# Changing an antibody Fv against ribosomal protein L33, variant by variant

The target is 50S ribosomal protein L33 from Nitrosopumilales.

Target sequence: MIIGNVDKDEKRKKFTLEIICSNCKAKVPGRMQTSEKYYGTTSFIKEVAYFKRNYLCGRCRDKKRIAKKRSPTKTTLDK

Starting Fv, with each chain numbered sequentially: VH: DVQLQESGPSLVKPSQTLSLTCSVTGDSITNDDWSWIRKFPGNRLEYMGYVSDSGSTFYNPSLKSRISITRDTSKNQYYLDLNSVTTEDTATYYCANDFNGYWGQGTLVTVSA VL: DIVLTQSPATLSVTPGNSVSLSCRASQSVFGLLHWYQQKSHESPRLLIKFAKESDSGIPSRFSGSGSGTDFTLSINSVETEDFGMYFCQQLYGPPDTFGGGTKLEIK

Predicted starting complex, target first:
């Protein structure tokens, strides 16, 4: 998973986060990448904090997508 | 400016449910995460849990079966329920947006027979 | 849980001198660390957020440094209103945890 923007030829920094799904509370492998220039900046730190608090695992993202499709009387509003 | 204010009883009997209200002004509670934190006698702070901007909750595992955090977005309030209290739950209770450093004034709750 | 160890437990200082307060984490919290001041019968006051960023309206004599596991709050030229308790909080690992505090007192 990637934090921030990383251009094609930009050097990358790999790191590990402890990640828990905000919905089902399952622990998820947090193998992360970012640009070497961005790593450790204040903006990076804030973005990591926000990412960890709001992370949804694939199952919980899929449940929300499927629930949206199965509510046809709800128009195209995304959740 | 964001302000938080705790309200609720200052005395609760053992085995009862401690119920507190946090009233938030200056921002909508749907725009951020909102927390309950307590300070025990002897200056130890414990993070109890939060309700997110979307209404999802996190609870400290130390409290997992006893704690509930809920909200009422129409009143811009969120709530703490801590059931089956003991004297060890005596503390000053704070509501907070700790991510941005906004804290209520705190309310002392004593659990005593 | 991530343990935050604050040292020293008590720090006595003459006003006008500078001090440094330590917070060490049992594992990396990156920079997800806040510093608070708390005086008797008051709420915590946020001083430094995310290890290094001063909160709005905080005097410039307060500064934060560190990353990973070792963090420092520095107070340049301590003033009499600075005496009280100082706490660190990590926001990396659930649950969030707090240090045991450092009491800053007049020498």
């Amino acid at each position: 998973m990637i934090i921030g923007n990383v251009d094609k030829d930009e050097k990358r920094k790999k790191f590990t986060l402890e990640i828990i799904c905000s919905n089902c509370k399952a622990k998820v492998p947090g193998r992360m990448q970012t640009s070497e220039k961005y790593y450790g900046t204040t903006s990076f730190i804030k973005e990591v904090a926000y990412f960890k608090r709001n992370y949804l695992c694939g199952r919980c993202r899929d449940k929300k997508r499927i629930a949206k499709k199965r509510s046809p009387t709800k128009t195209t509003l995304d959740k | 400016d964001v302000q938080l204010q705790e309200s609720g009883p200052s005395l609760v009997k053992p085995s009862q449910t401690l119920s507190l209200t946090c009233s938030v002004t200056g921002d909508s509670i749907t725009n951020d995460d909102w927390s309950w934190i307590r300070k025990f006698p002897g200056n130890r702070l414990e993070y109890m849990g939060y309700v997110s901007d979307s209404g999802s909750t996190f609870y400290n595992p130390s409290l997992k079966s006893r704690i509930s955090i809920t909200r009422d977005t129409s009143k811009n309030q969120y709530y703490l329920d801590l059931n089956s209290v003991t004297t060890e739950d005596t503390a000053t209770y704070y509501c907070a947006n700790d991510f941005n450093g906004y804290w209520g004034q705190g309310t002392l709750v004593t659990v005593s027979a | 849980d991530i343990v935050l160890t604050q040292s020293p437990a008590t720090l006595s200082v003459t006003p006008g001198n500078s001090v440094s307060l330590s917070c060490r984490a049992s594992q990396s919290v990156f920079g997800l660390l806040h510093w608070y001041q708390q005086k008797s019968h008051e709420s915590p006051r946020l001083l430094i957020k995310f290890a290094k960023e001063s909160d709005s309206g905080i005097p410039s004599r307060f500064s934060g440094s560190g990353s990973g596991t070792d963090f420092t709050l520095s107070i340049n030229s301590v003033e009499t209103e600075d005496f009280g308790m100082y706490f660190c909080q990590q926001l990396y690992g659930p649950p969030d945890t707090f240090g045991g505090g450092t009491k800053l007192e007049i020498k």

Every structure and every shift in binding described here is a prediction, not a measurement.

## Variant 1

Heavy Phe99Asp/light Leu32Lys in the binder: likely a far poorer binder than the parent sequence, by prediction. In the parent, here the starting Fv, heavy Phe99 in CDR-H3 rests against target Ala49 and Arg53, while light Leu32 in CDR-L1 also covers Ala49. The variant has no reliable modelled pose. Burying a charge costs hydration energy, so two new charges beside a nonpolar alanine plausibly spoil the fit.

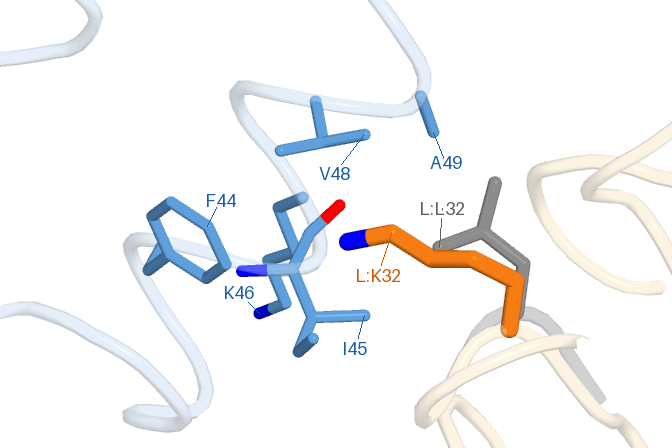
Light Leu32Lys laid onto the parent's pose, with the old side chain gray, the new one orange and target residues, including Ile45 and Ala49, blue. Dashes in these pictures mark polar contacts in a single prediction; only those that persist from model to model count as bonds in the text.

## Variant 2

With light Leu32Phe/Asp96Glu, the binder is predicted to hold the target far less avidly. Leu32 touches target Ala49 in the parent, whereas Asp96 in CDR-L3 has no steady partner. Both changes keep the chemical class but add bulk. Crowding is one possible cause, though without a dependable structure neither change can be singled out.

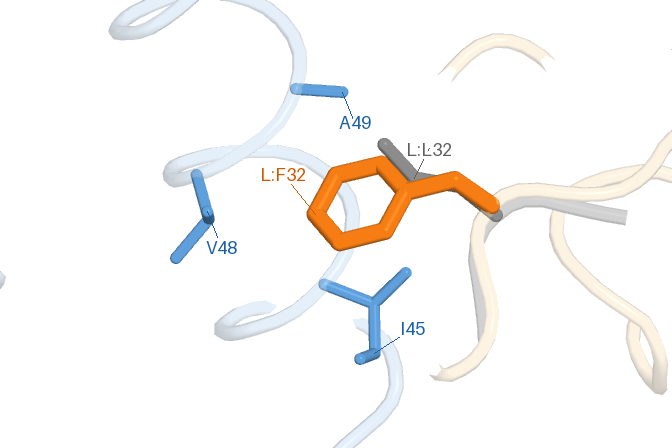
Light Leu32Phe beside target Ile45, Val48 and Ala49.

## Variant 3

Per the predictions, heavy Tyr50Gln/Phe99Arg appears to compromise binding severely. Heavy Tyr50 in CDR-H2 only grazes target Arg53, while heavy Phe99 lies against it. The new contacts are uncertain, but removing two rings and bringing a positive charge toward an arginine could trade favorable packing for repulsion.

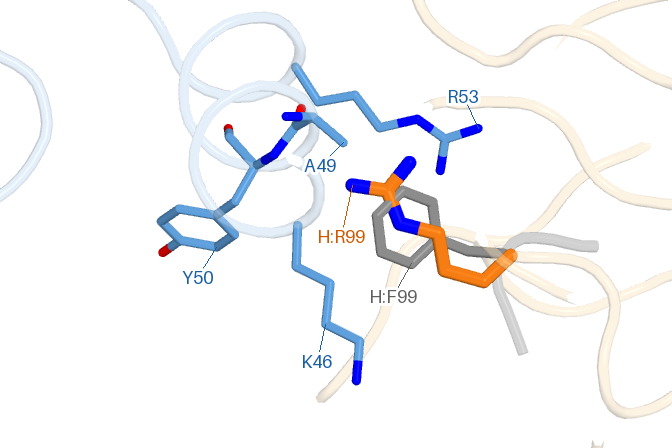
Heavy Phe99Arg laid onto the parent's pose, near target Ala49, Tyr50 and Arg53.

## Variant 4

Heavy Asp33Glu/light Leu32Asn gives what is predicted to be a much poorer binder than the parent sequence. Heavy Asp33 in CDR-H1 forms a salt bridge with target Arg53, and glutamate would carry that charge one carbon farther out. Asparagine puts a polar amide where leucine meets target Ala49. Either could upset the fit, and no convincing pose emerges.

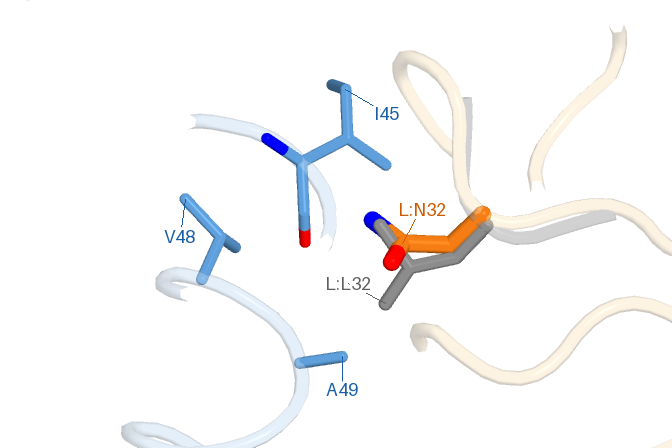
Light Leu32Asn superimposed on the parent's pose, with target Ile45, Val48 and Ala49.

## Variant 5

With heavy Thr57Tyr/Asp98Trp/Phe99Asp, the modelled binder may well bind far less avidly. In the parent, Thr57 in CDR-H2 hydrogen-bonds through its backbone to target Lys25, and Asp98 in CDR-H3 brushes target Arg53. The variant cannot be placed with confidence. Losing the Phe99 ring is again a suspect, as is finding room for two large aromatics.

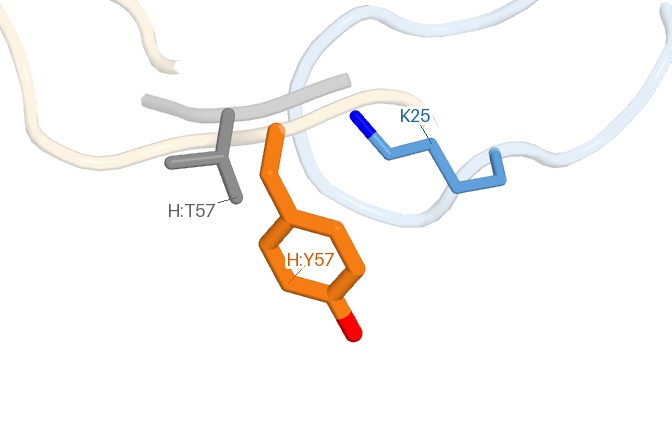
Heavy Thr57Tyr next to target Lys25.

## Variant 6

As computed, heavy Thr57Arg/light Gly31Val/light Tyr92Trp appears to weaken binding greatly. Light Tyr92 in CDR-L3 lies against target Leu17, Glu18 and Lys52, bonds to the Glu18 backbone and uses its own backbone to bond to Lys52. Light Gly31 in CDR-L1 scarcely reaches target Ile45. Tryptophan may disturb the tyrosine's network, but three changes and an unresolved pose leave the cause open.

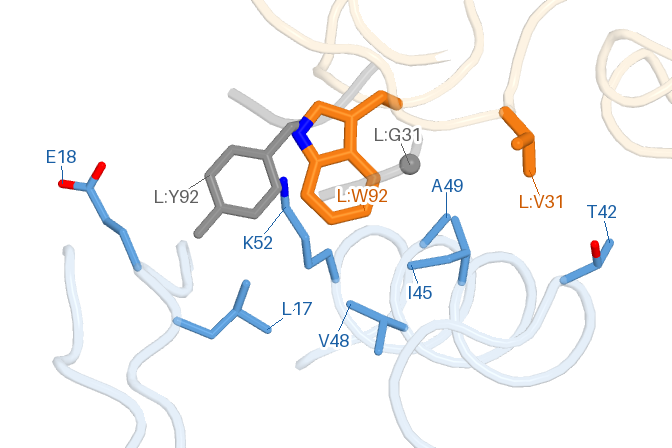
Light Tyr92Trp/Gly31Val among target Leu17, Glu18, Ile45 and Lys52.

## Variant 7

Heavy Tyr50Ser/light Leu32Tyr in the binder: expected to bind far more poorly than the parent sequence. Serine removes a ring at the fringe of target Arg53, and tyrosine introduces one where leucine meets target Ala49. No trustworthy pose results. As in variant 2, an aromatic at light 32 may be too large for the space against the target helix.

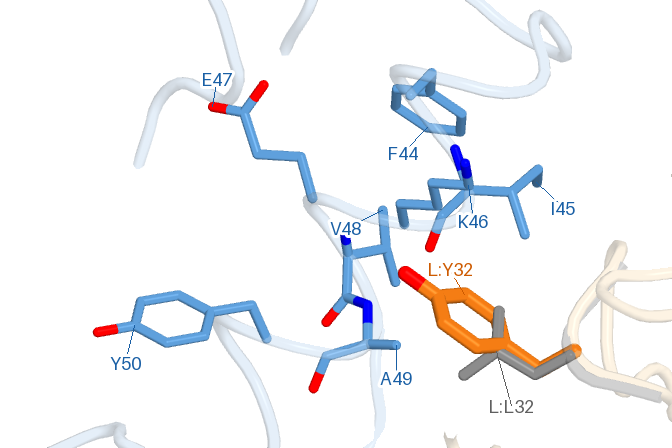
Light Leu32Tyr laid onto the parent's pose, along target residues Phe44 to Tyr50.

## Variant 8

With heavy Asp33Leu/light Tyr92Phe, the binder is expected to bind much less avidly. Leucine cannot keep the salt bridge to target Arg53, and phenylalanine lacks the hydroxyl that can bond to the target Glu18 backbone. The new arrangement is uncertain, but the variant probably gives up polar contacts on both chains without replacing them.

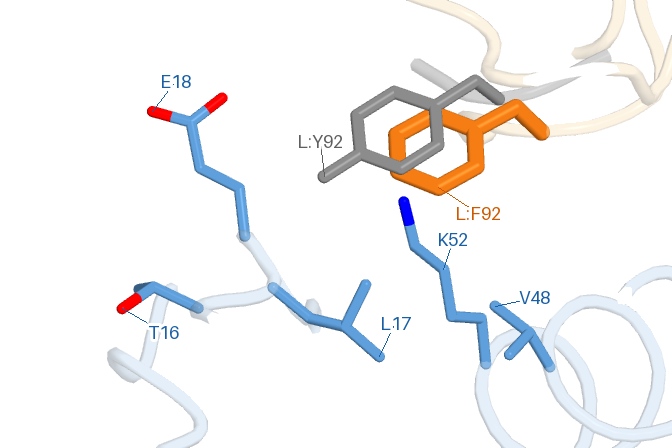
Light Tyr92Phe with target Leu17, Glu18 and Lys52.

## Variant 9

Per the predictions, heavy Asp33Tyr/Phe58Tyr appears to boost binding. The salt bridge from position 33 goes, but Tyr33 lies against target Tyr50 and Arg53 and hydrogen-bonds to Asn54 and the Arg53 backbone. Heavy Phe99 also gains contact with target Tyr50. In CDR-H2, position 58 only skims target Lys25 with either ring.

The contacts point to Tyr33, which offers both a broad surface and a hydroxyl, although it is not tested alone. Both changes enter the parent sequence.

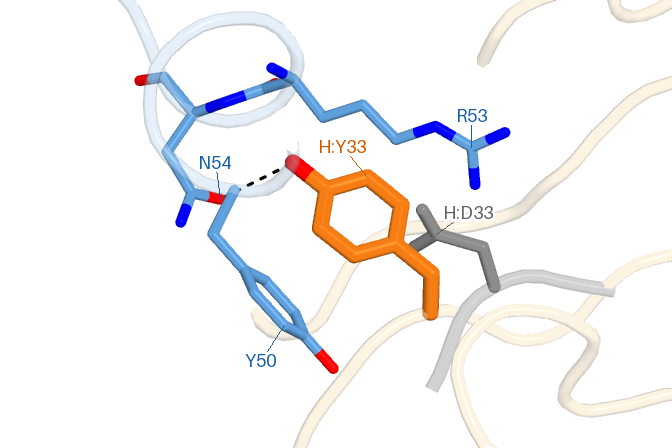
Heavy Asp33Tyr beside target Tyr50, Arg53 and Asn54.

## Variant 10

Heavy Asp53Gly/light Phe30Tyr likely makes a poorer binder than the parent sequence, according to the modelling. Heavy Asp53 in CDR-H2 has no lasting target contact, while light Phe30 in CDR-L1 nestles among target Phe15, Leu17 and Tyr39. A hydroxyl may be unwelcome in that hydrophobic patch, or glycine may loosen its loop. The pose is too uncertain to decide, and the parent stays.

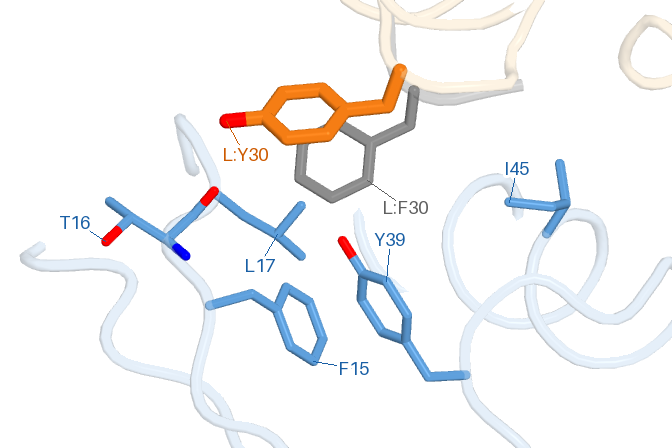
Light Phe30Tyr superimposed on the parent's pose, among target Phe15, Leu17 and Tyr39.

## Variant 11

With heavy Tyr33Phe/Phe99Tyr, the modelled binder may well bind far less avidly. One hydroxyl leaves position 33, which bonds to target Asn54 and the Arg53 backbone, and another arrives at position 99, near target Ala49. Losing those bonds is a reasonable explanation, though there is no firm pose to confirm it.

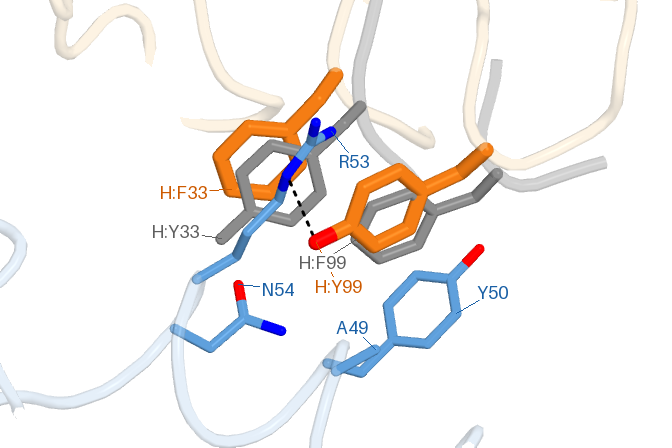
Heavy Tyr33Phe/Phe99Tyr with target Ala49, Tyr50, Arg53 and Asn54.

## Variant 12

As computed, light Phe30Val/Gly31Tyr/Leu32Phe appears to compromise binding heavily. These changes redistribute bulk across CDR-L1, and the complex is left poorly defined. Valine probably cannot fill the patch at target Phe15, Leu17 and Tyr39. The two new rings may also crowd target Ile45 and Ala49, both of which Leu32 touches in the current parent.

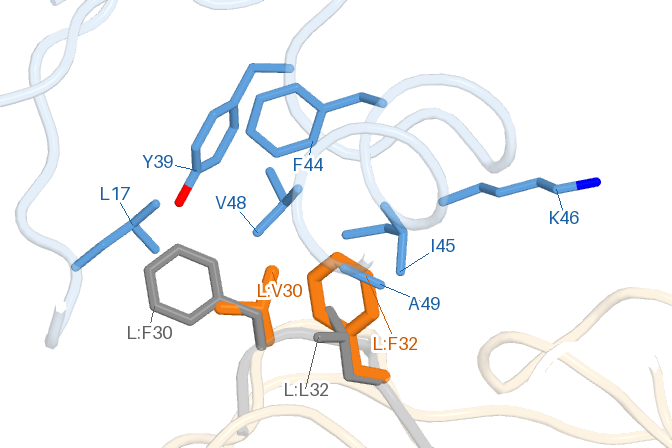
Light Phe30Val/Leu32Phe laid onto the parent's pose, near target Leu17, Tyr39, Ile45 and Ala49.

## Variant 13

Heavy Asn100Phe/light Phe50Tyr in the binder: predicted to be far poorer at binding than the parent sequence. Heavy Asn100 in CDR-H3 sits at the edge of target Tyr50, and light Phe50 in CDR-L2 leans on target Ile45 and Lys46. Added bulk at the first site or a buried hydroxyl at the second could be costly, but no reliable structure distinguishes them.

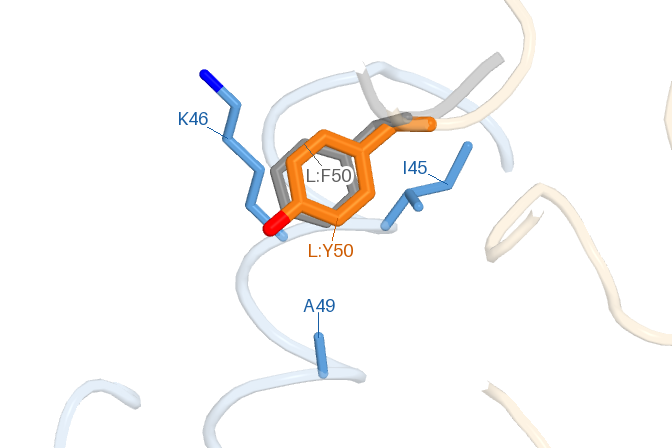
Light Phe50Tyr beside target Ile45, Lys46 and Ala49.

## Variant 14

With heavy Ser56Glu/heavy Phe99Tyr/light Phe50Trp, the binder may well bind more avidly, the predictions suggest. In CDR-H2, Ser56 hardly reaches target Ser22, whereas the longer Glu56 rests against target Asn23. Tyr99 retains the contacts with target Ala49, Tyr50 and Arg53 and adds a hydrogen bond to the Ala49 backbone. The larger ring of light Trp50 covers target Ala49 as well as Ile45 and Lys46.

Each change adds contact, so none takes sole credit, and all three join the parent sequence. Tyr99 is evidently acceptable here, which shifts suspicion in variant 11 toward Tyr33Phe.

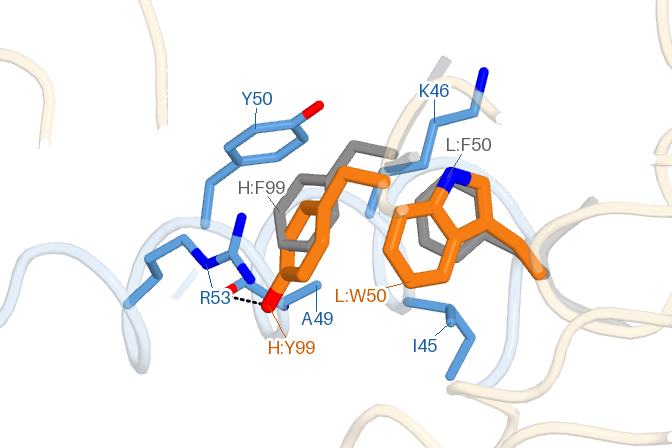
Heavy Phe99Tyr/light Phe50Trp with target Ile45, Lys46, Ala49, Tyr50 and Arg53.

## Variant 15

Per the modelling, light Trp50Phe/Glu53Thr appears to undermine binding sharply. The ring over target Ile45, Lys46 and Ala49 shrinks again, and CDR-L2 loses the glutamate that forms a salt bridge with Lys46. The variant has no settled pose. Earlier parents accommodate Phe50, so the lost charge may matter, alone or together with the smaller ring.

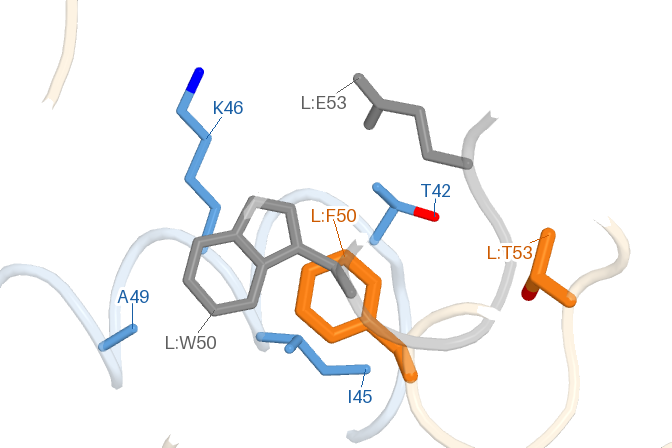
Light Trp50Phe/Glu53Thr near target Thr42, Ile45, Lys46 and Ala49.

## Variant 16

Heavy Glu56Ser/heavy Tyr99Asp/light Glu53Ser yields a far poorer predicted binder than the parent sequence. The serines replace side chains that reach target Asn23 and Lys46, and aspartate replaces the ring spanning target Ala49, Tyr50 and Arg53. The new contacts cannot be established. As in variants 1 and 5, any attraction between Asp99 and that arginine seems insufficient to offset the losses.

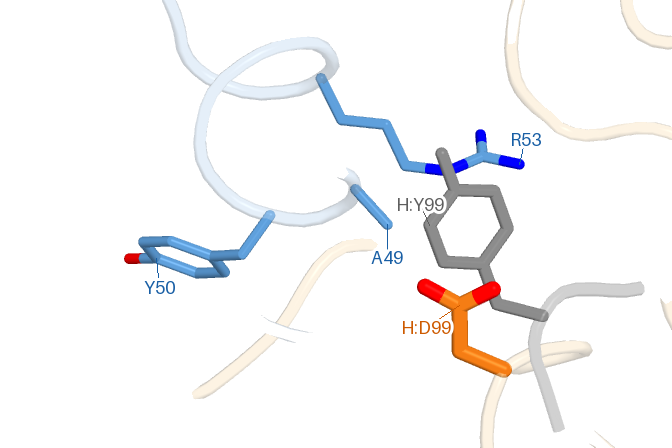
Heavy Tyr99Asp with target Ala49, Tyr50 and Arg53.

## Variant 17

With heavy Thr57Tyr/light Leu32Val/light Tyr92Lys, the binder is computed to bind far less avidly. Lysine removes the ring lying against target Glu18 and Lys52 and may repel the latter. Valine shortens the reach toward target Ile45 and Ala49. Heavy Thr57 bonds to target Lys25 through its backbone, so the effect of its side chain is harder to judge, especially without a credible pose.

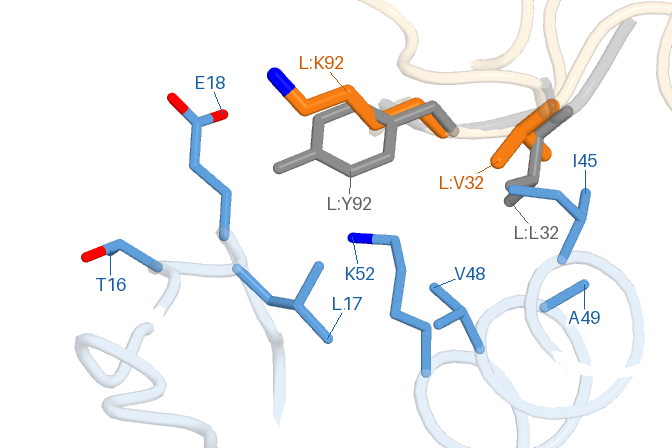
Light Tyr92Lys/Leu32Val laid onto the parent's pose, near target Glu18, Ile45, Ala49 and Lys52.

## Variant 18

Per the predictions, heavy Tyr99Phe/light Gly31Leu appears to strengthen binding. Phe99 gives up the hydrogen bond to the target Ala49 backbone but keeps the ring's packing. Leu31 settles against target Ile45, which glycine only brushes, and this hydrophobic pairing is a plausible source of the gain.

Other contacts shift too. Heavy Asp32 gains a hydrogen bond to target Tyr50, heavy Tyr33 packs against that same ring, and heavy Tyr50 closes in on target Arg53. Meanwhile, heavy Tyr33 loses its bond to the target Arg53 backbone, heavy Thr57 its bond to target Lys25, and light Glu53 its salt bridge to target Lys46. None of those three contacts therefore seems indispensable, which cautions against blaming variant 15 on the salt bridge alone. Both changes are kept.

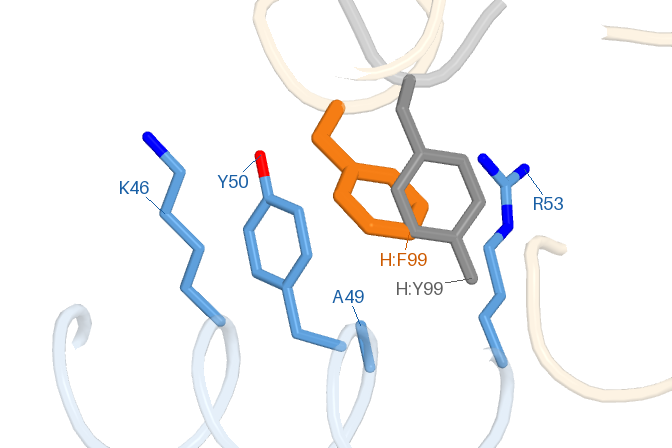
Heavy Tyr99Phe beside target Lys46, Ala49, Tyr50 and Arg53.

## The resulting design

Variant 18 is the best design overall, with predicted binding far better than that of the starting Fv and an interface modelled with moderate confidence. It carries heavy Asp33Tyr/Ser56Glu/Phe58Tyr and light Gly31Leu/Phe50Trp, with heavy 99 back at its original phenylalanine.

Final sequence: VH: DVQLQESGPSLVKPSQTLSLTCSVTGDSITNDYWSWIRKFPGNRLEYMGYVSDSGETYYNPSLKSRISITRDTSKNQYYLDLNSVTTEDTATYYCANDFNGYWGQGTLVTVSA VL: DIVLTQSPATLSVTPGNSVSLSCRASQSVFLLLHWYQQKSHESPRLLIKWAKESDSGIPSRFSGSGSGTDFTLSINSVETEDFGMYFCQQLYGPPDTFGGGTKLEIK

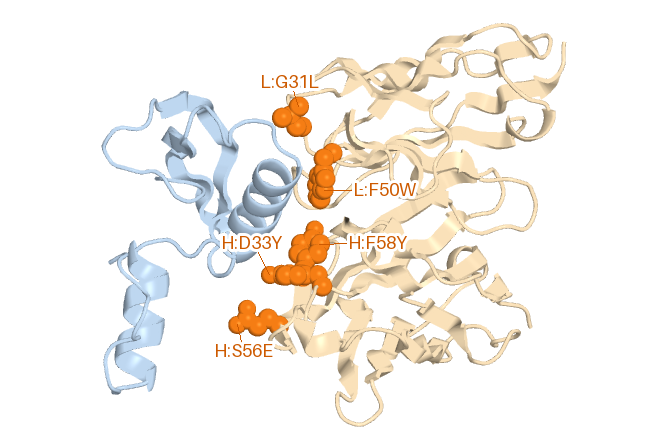
The final complex, with the target pale blue, the binder pale orange and side chains that differ from the start shown as orange spheres.

## What this target wants from a binder

The predictions favor hydrophobic and aromatic cover along the target helix from Ile45 to Asn54. Leucines at light 31 and 32 and tryptophan at light 50 gather around target Ile45 and Ala49. Phenylalanine or tyrosine at heavy 99 spans target Ala49, Tyr50 and Arg53, and tyrosine at heavy 33 combines packing with a hydrogen bond to target Asn54. Alongside the helix, light Phe30 fills the patch formed by target Phe15, Leu17, Tyr39, Phe44 and Val48. Light Tyr92 links target Glu18 and Lys52, and light Pro94 meets target Ile20.

Around this core, the favored design supplies acidic and polar partners. Heavy Asp98 and light Asp96 form salt bridges with target Arg53, as does heavy Glu56 with target Lys64. Heavy Asp32 and Asn100 hydrogen-bond to target Tyr50 and Lys46 respectively, and light Gln27 and Glu53 to target Glu18 and Thr42.

The predictions disfavor variants that put a charge at heavy 99, remove the hydroxyl of heavy Tyr33, or replace light Phe30, Leu32, Glu53 or Tyr92, even conservatively. Each of these changes comes paired with others, so the individual warnings remain inferences. The favored variants preserve the existing packing and extend it with side chains that reach neighboring target surface.